A histidine that relays phosphoryl groups gives Hpt domains their name, and a histidine lay at the edge of the site we are going to look at. Our target was an Hpt domain-containing protein from Thiomicrorhabdus, and the binder was a helical miniprotein of 84 residues. Nothing here was measured: structures and binding effects alike are computational predictions.

The target sequence was: MHVDIDNLDMLKDIIGEELTDVLNIYMETTPDIILKLQEAVATQSVSTVESQAHTLKGSAANIGANQLSMISAELEQKAKHSDMDSLPGLLSKIETESKAVELALADYIKTF

The starting binder was: PTALEKKYLSQHDRVAKQAAKNLGNDPRDLKDFEEARELLRRVLAGEITVEEALEEASGFGGNAPLPRAVIKYLAKMYREEAAQ

The two are predicted to dock like this:
Amino acid sequence: MHVDIDNLDMLKDIIGEELTDVLNIYMETTPDIILKLQEAVATQSVSTVESQAHTLKGSAANIGANQLSMISAELEQKAKHSDMDSLPGLLSKIETESKAVELALADYIKTF
Amino acid sequence: PTALEKKYLSQHDRVAKQAAKNLGNDPRDLKDFEEARELLRRVLAGEITVEEALEEASGFGGNAPLPRAVIKYLAKMYREEAAQ
């Protein structure tokens, strides 16, 4: 499952319609994070890969996108240790998973 | 804090507990929730406004939409229940 629906349902119970704003902000900001990751991996800017992966890990976890958060945490760790050979493969996994997460969130928002 | 204030702080704590589990308890990621809890406490106690709390939350480490949503919604619900 790309997004933990039970987690989103719990958030909706607690913060009501404000959850829509949280999800919209996630979807509005994530493309820029991924663009910065793409540029940083291509230029081997490991400090930027680390910081952007850290941001994505947090934002994904906040909305229950736990697989995306896990891949982002791995990218962060590989960048922290300058394992440049691992970065393109992990970025590719993030790109694929992020698309799936955004589709799942769009579907979830329709239930409001 | 009053019983009603404790009720709404406990709802924040439910969100923070799930977020902590999702984040592997990394203190850098949890700081925004801890700061948001104190801001919420101050709002419920009448020490600051919601708008002041949201301004401070956005200044504590950047993008933290979930903690801000928690403050905004729970303060609204608290005030509605307190007015009954």

The binder's first and fourth helices covered a hydrophobic patch formed by target Leu11, Ile14 and Ile15, while its second helix faced target Lys57, near that histidine, His54. Each trial made substitutions in the best binder so far, which we will call the baseline.

The first trial made G24Q, at a loop glycine with no stable target contact. The calculation was essentially indifferent, so the baseline stayed. The glutamine only grazed target Met70, apparently too lightly to matter in this setting.

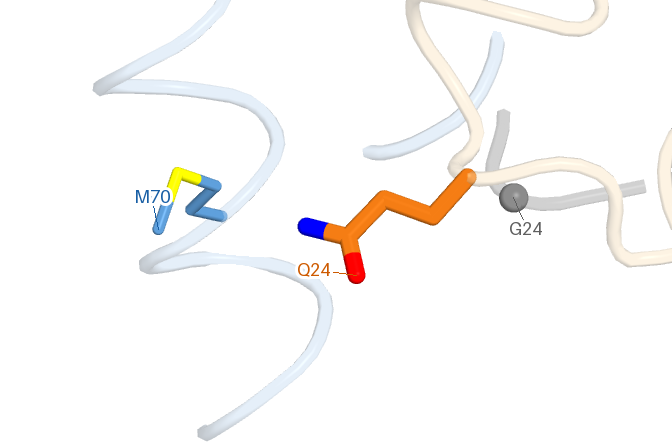
G24Q beside target Met70, with the old side chain in gray, the new one in orange and the target in blue. In every panel, a dashed line is a polar contact in that particular model; the text goes by what most predictions agree on, which may be fewer bonds.

Trial 2 combined R14M, F33L and V70I, at residues resting against target Ile14, Asn62 and Ile15, respectively. It was strongly disfavored. No reliable binding arrangement emerged, so there were no contacts to tell us which substitution was responsible.

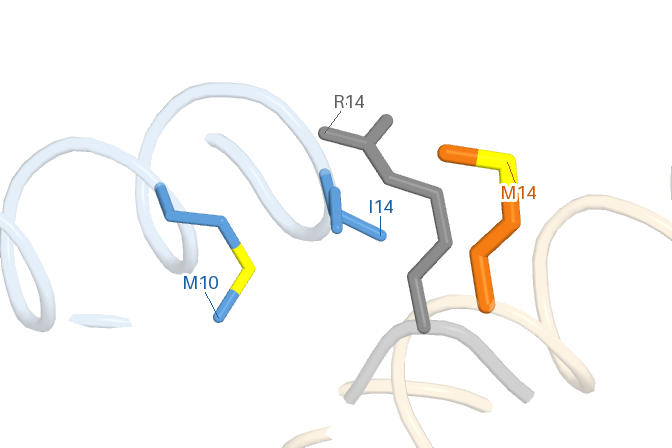
R14M with target Met10 and Ile14.

Trial 3 made H12F and K21I in the first helix and M77K in the fourth, where none of the old residues steadily touched the target. The calculation favored the set, and it became the baseline. The new residues made no steady contact either, but backbone hydrogen bonds appeared from binder Leu23, Gly62 and Leu66 to target Lys57, Ser59 and Asn62, respectively. Perhaps the substitutions together adjusted how the binder sat.

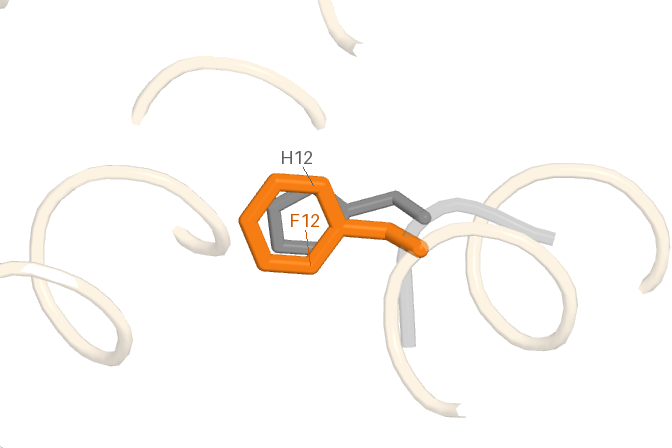
H12F, with no target residue near enough to draw.

Trial 4 brought Q18L, N63S and A69D. Binder Gln18 lay against target Asn7 and Met10, Asn63 brushed target Gly58 and Asn62, and Ala69 brushed target Ile15, Glu18 and Val22. This was heavily disfavored, and the binder could not be placed with confidence. An aspartate near target Glu18 may have been repelled, though it was never tested alone.

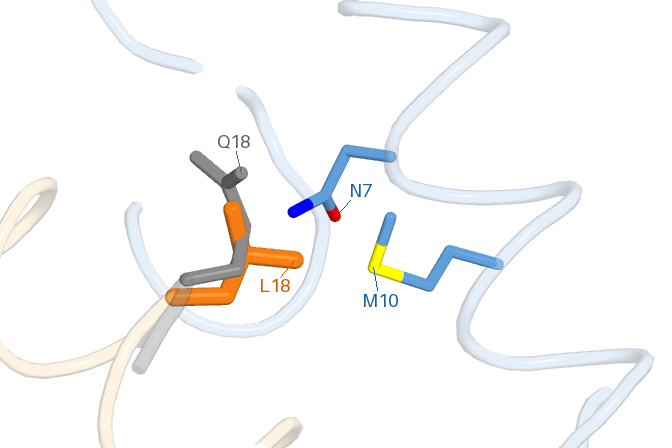
Q18L with target Asn7 and Met10.

In trial 5 came L23A, F33W and L74M. Binder Leu23 sat against target Lys57 and Ala61, while Phe33 and Leu74 skimmed target Asn62 and Ile14. The calculation strongly disfavored them. Although the methionine settled onto target Ile14, the alanine hardly reached its neighbors, and binder Asp29 lost its salt bridge to target Lys57. Shortening the leucine plausibly loosened that corner.

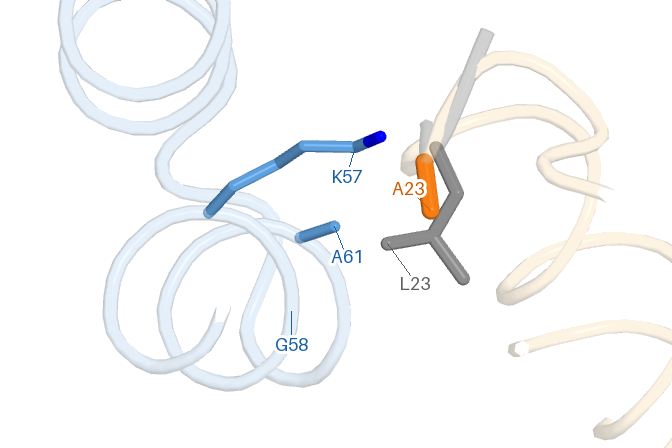
L23A with target Lys57, Gly58 and Ala61.

Trial 6 made R14A, V70L and Y73K. Binder Arg14 and Val70 touched target Ile14 and Ile15, and Tyr73 spread across both, along with target Gly16 and Glu18. The set was disfavored by a wide margin. The leucine kept its partner, but the alanine had no steady contact and the lysine reached only target Ile15 and Glu18. Uncovering target Ile14 was a likely cost.

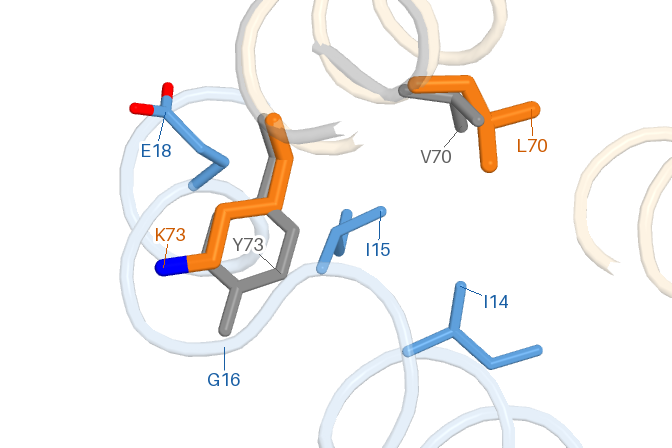
Y73K and V70L with target Ile14, Ile15, Gly16 and Glu18.

Trial 7 returned to G24Q, the glycine still lacking a steady partner. This time the calculation favored it, and it joined the baseline. The glutamine again merely grazed target Met70, and backbone hydrogen bonds to target Lys57 and Asn62 disappeared, so the contacts did not explain the gain. The effect may have depended on the substitutions kept from trial 3.

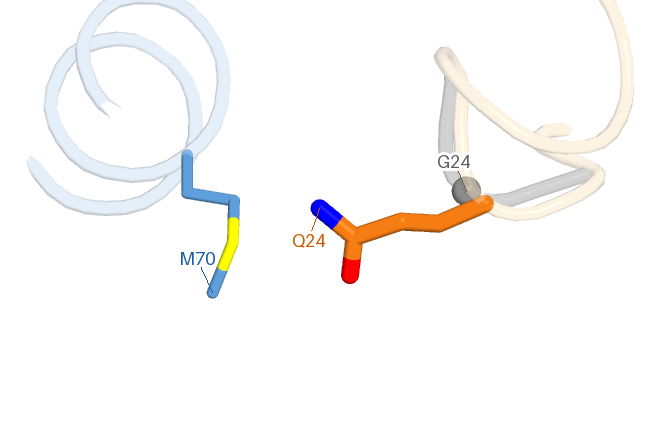
G24Q with target Met70.

Trial 8 combined D29P, N63F and Y73L, replacing the salt bridge partner of target Lys57, the asparagine near target Gly58 and Asn62, and the tyrosine over the hydrophobic patch. It was strongly disfavored. The phenylalanine found target Val22, Tyr26 and Ser59, but the proline traded the salt bridge for contact with target His54, and the leucine missed target Ile14 and Gly16. Those losses, or proline's strain on a helix, may have outweighed the new packing.

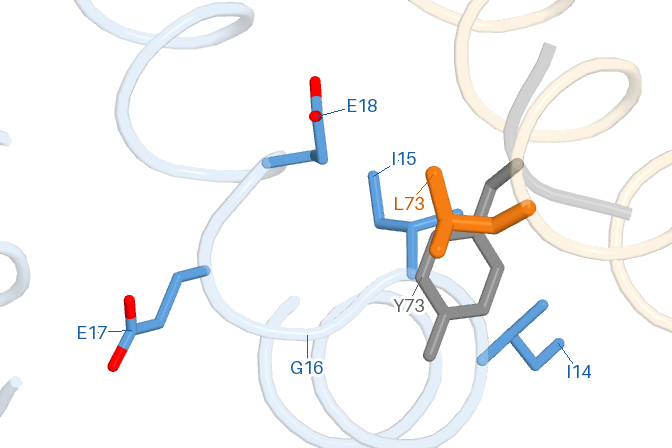
Y73L with target Ile14 through Glu18.

Trial 9 tried R14A, I21K and Y73E. Binder Arg14 and Tyr73 shared target Ile14, while binder Ile21 had no steady partner. The calculation heavily disfavored the combination. The alanine only brushed target Met10 and Ile14, the lysine stayed free, and the glutamate sat close to target Glu18. Like charges probably compounded the loss of packing.

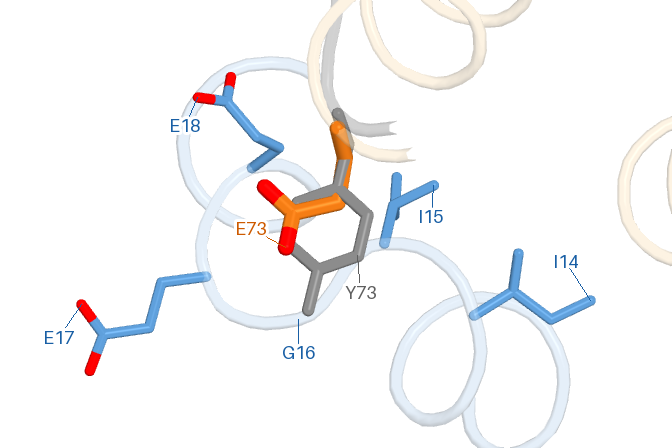
Y73E with target Ile14 through Glu18.

Trial 10 made A19V, K72Y and L74Q. Binder Lys72 formed a salt bridge with target Glu18, and Ala19 and Leu74 lightly touched target Asn62 and Ile14. The variant was disfavored. The valine added little, the glutamine hydrogen-bonded to the backbone of target Ile14, and the tyrosine lay on target Glu18 without pairing its charge. Binder Asp26 and Arg28 also lost salt bridges to target Lys57 and Glu76, suggesting an electrostatic cost.

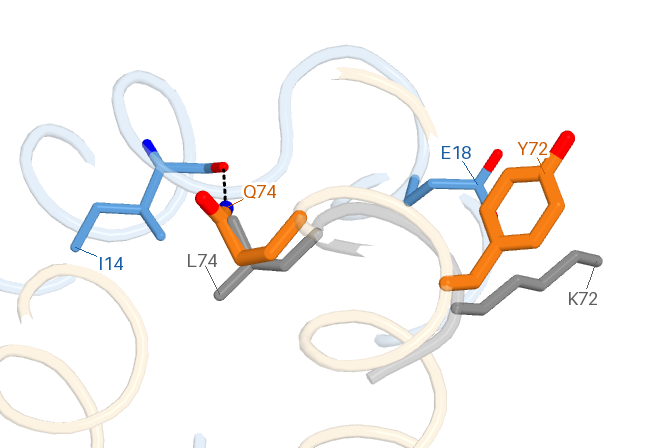
K72Y and L74Q with target Ile14 and Glu18.

Trial 11 introduced L23E, D29N and V70R, where the leucine and aspartate both met target Lys57 and the valine met target Ile15. Strongly disfavored by the calculation, this variant yielded no trustworthy complex. Charging two nonpolar contact positions and neutralizing a salt bridge were all plausible causes.

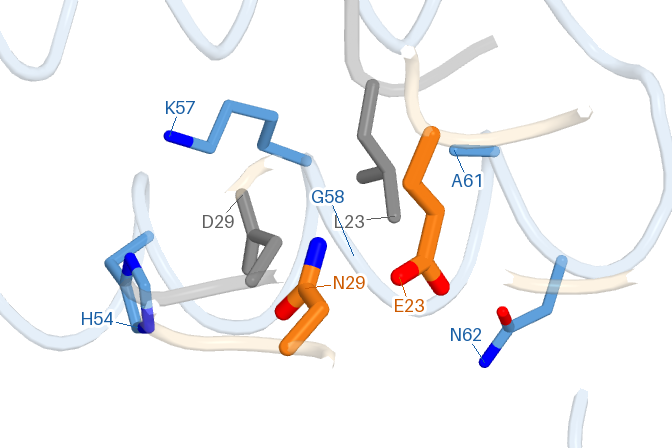
L23E and D29N with target His54, Lys57, Gly58, Ala61 and Asn62.

Trial 12 was E56D alone, in the third helix, with no steady target contact. The calculation disfavored it. The aspartate made no contact either, leaving the interface with no explanation to offer. Aspartate's lower helix propensity was one possibility.

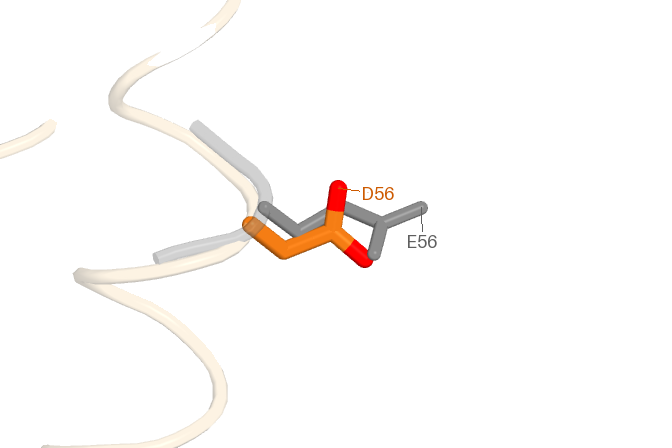
E56D, with no target residue near enough to draw.

Trial 13 joined D29E, P65R and L66E. The aspartate paired with target Lys57, the proline rested on target Ile25, and the leucine on target Leu11 and Asn62. These were heavily disfavored, and the binder's placement became uncertain. I would suspect the charges brought against nonpolar surface, although the longer acid could also have contributed.

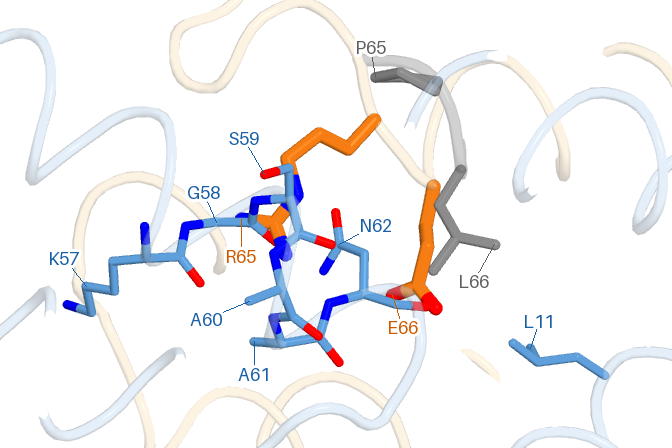
P65R and L66E, laid onto the earlier design's pose, with target Leu11 and Lys57 through Asn62.

Trial 14 made only R28Y. This second-helix arginine sat near the like charge of target Lys57 and formed a salt bridge with target Glu76. The calculation strongly disfavored the substitution. The tyrosine leaned on target His54, but the salt bridge was gone, as was the backbone bond from binder Gly62 to target Ser59. Reaching the glutamate seemed worth more than escaping the lysine.

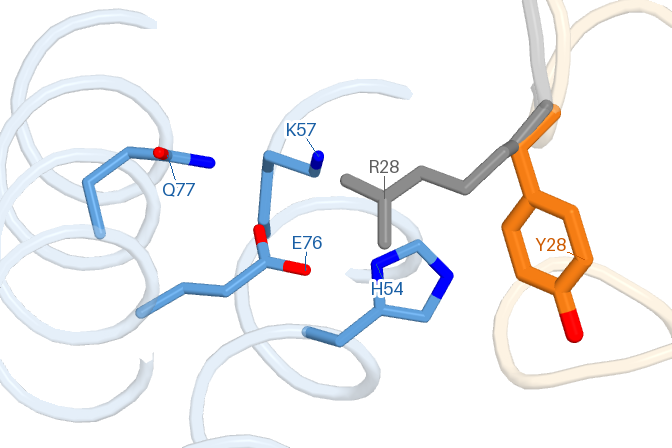
R28Y with target His54, Lys57, Glu76 and Gln77.

Trial 15 combined Q18E, L23N and L74M. Binder Gln18 touched target Asn7 and Met10, Leu23 touched target Lys57 and Ala61, and Leu74 grazed target Ile14. The result was strongly disfavored. The methionine packed against target Ile14, but the glutamate kept only target Met10, and the asparagine exchanged packing for a hydrogen bond to target Asn62. As in trial 5, binder Asp29 lost its salt bridge, hinting that Leu23 had supported it, though both trials also included L74M.

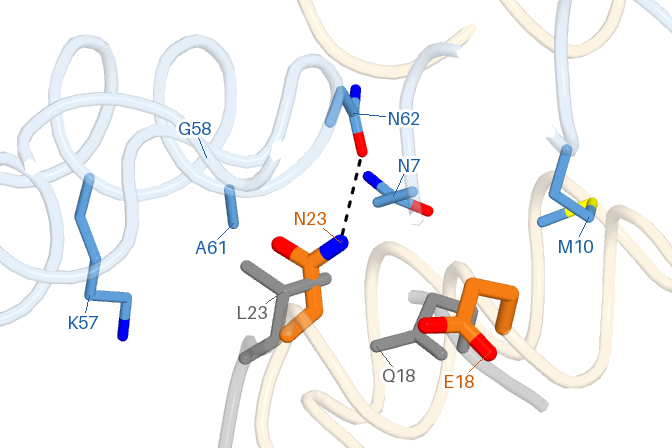
L23N and Q18E with target Asn7, Met10, Lys57, Ala61 and Asn62.

Trial 16 brought Q11I, Q24M and K72H. The glutamines skimmed target Ile14 and Met70, and the lysine paired with target Glu18. The calculation disfavored this by a large margin. The isoleucine remained peripheral, the methionine lay against target Met70 and Ala73, and the histidine hydrogen-bonded to target Glu18. The missing salt bridge, along with lost packing at target Asn7 and Lys57, may have outweighed those additions.

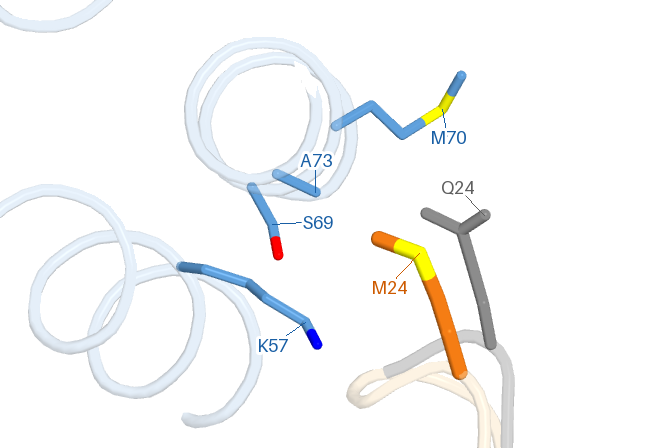
Q24M with target Lys57, Ser69, Met70 and Ala73.

Trial 17 made E56D, P67V and V70A. Of the old residues, only the valine steadily touched the target, at Ile15. The set was favored and became the baseline. The aspartate and new valine made no steady contact, and the alanine just brushed target Ile15, but binder Ala69 now rested on target Glu18 and Tyr73 extended to target Glu17. A smaller side chain and the removal of a proline may have let the fourth helix settle. Notice that E56D, disfavored alone, was carried along, so being kept did not show that it helped.

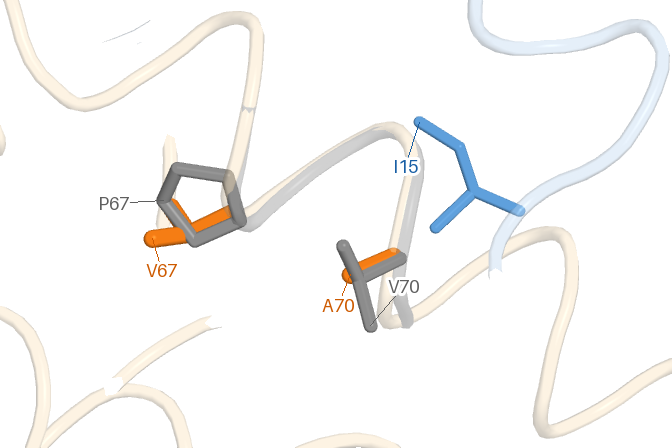
V70A and P67V with target Ile15.

Trial 18 tried L23Q, R28E and Y73L. The leucine met target Lys57 and Ala61, the arginine engaged target His54 and Glu76, and the tyrosine spanned target Ile14 through Glu18. The calculation disfavored the trio. The glutamine kept target Ala61 and hydrogen-bonded to target Asn62, the glutamate scarcely reached target His54, and the new leucine covered only target Ile15 and Glu18. Reduced coverage and lost salt bridges probably both counted.

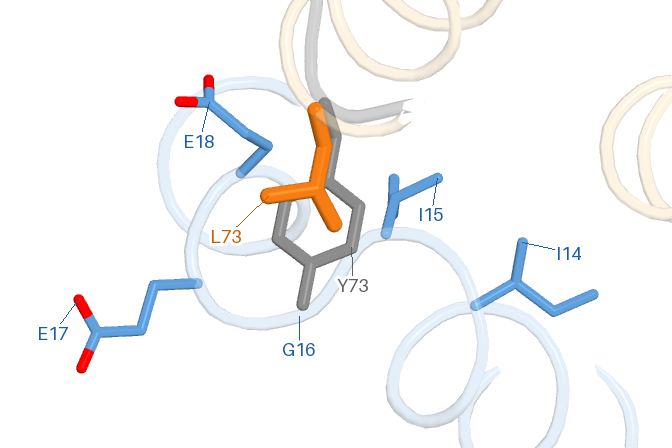
Y73L with target Ile14 through Glu18.

The best design was therefore that of trial 17, carrying H12F, K21I, G24Q, E56D, P67V, V70A and M77K. The calculation strongly favored it over the start and predicted its interface with confidence.

Its sequence was: PTALEKKYLSQFDRVAKQAAINLQNDPRDLKDFEEARELLRRVLAGEITVEEALEDASGFGGNAPLVRAAIKYLAKKYREEAAQ

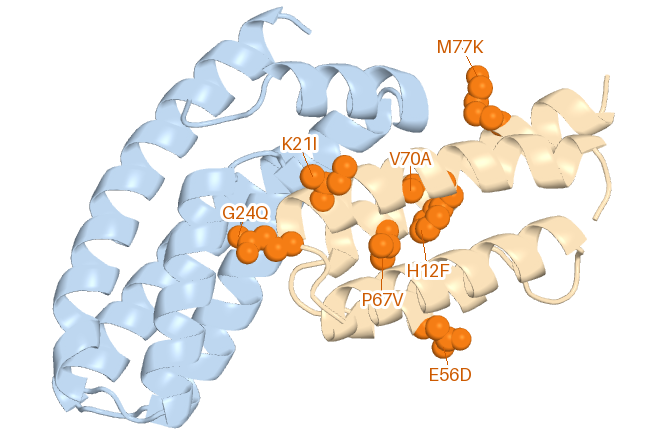
The whole final complex, with the target in pale blue, the binder in pale orange and side chains that differ from the start as orange spheres.

So what did this target want? The predictions favored covering its hydrophobic patch with nonpolar binder Val15 and Leu66, the long side chain of Arg14 and the broad ring of Tyr73. Alongside, polar binder Gln18 and Asn22 met target Asn7, and nonpolar Leu23 lay against target Lys57 and Ala61. Around that center they favored complementary charges: binder Asp26 and Asp29 for target Lys57, and binder Arg14, Arg28, Lys72 and Lys76 for target Asp13, Glu76, Glu18 and Glu17, respectively.

Because most substitutions came in groups, the case for binder Arg28 was the most direct. With that caution, the predictions favored keeping binder position 70 small, and avoiding charges at the nonpolar contacts, replacements for Leu23 or Tyr73, and extra packing bought at the price of a salt bridge.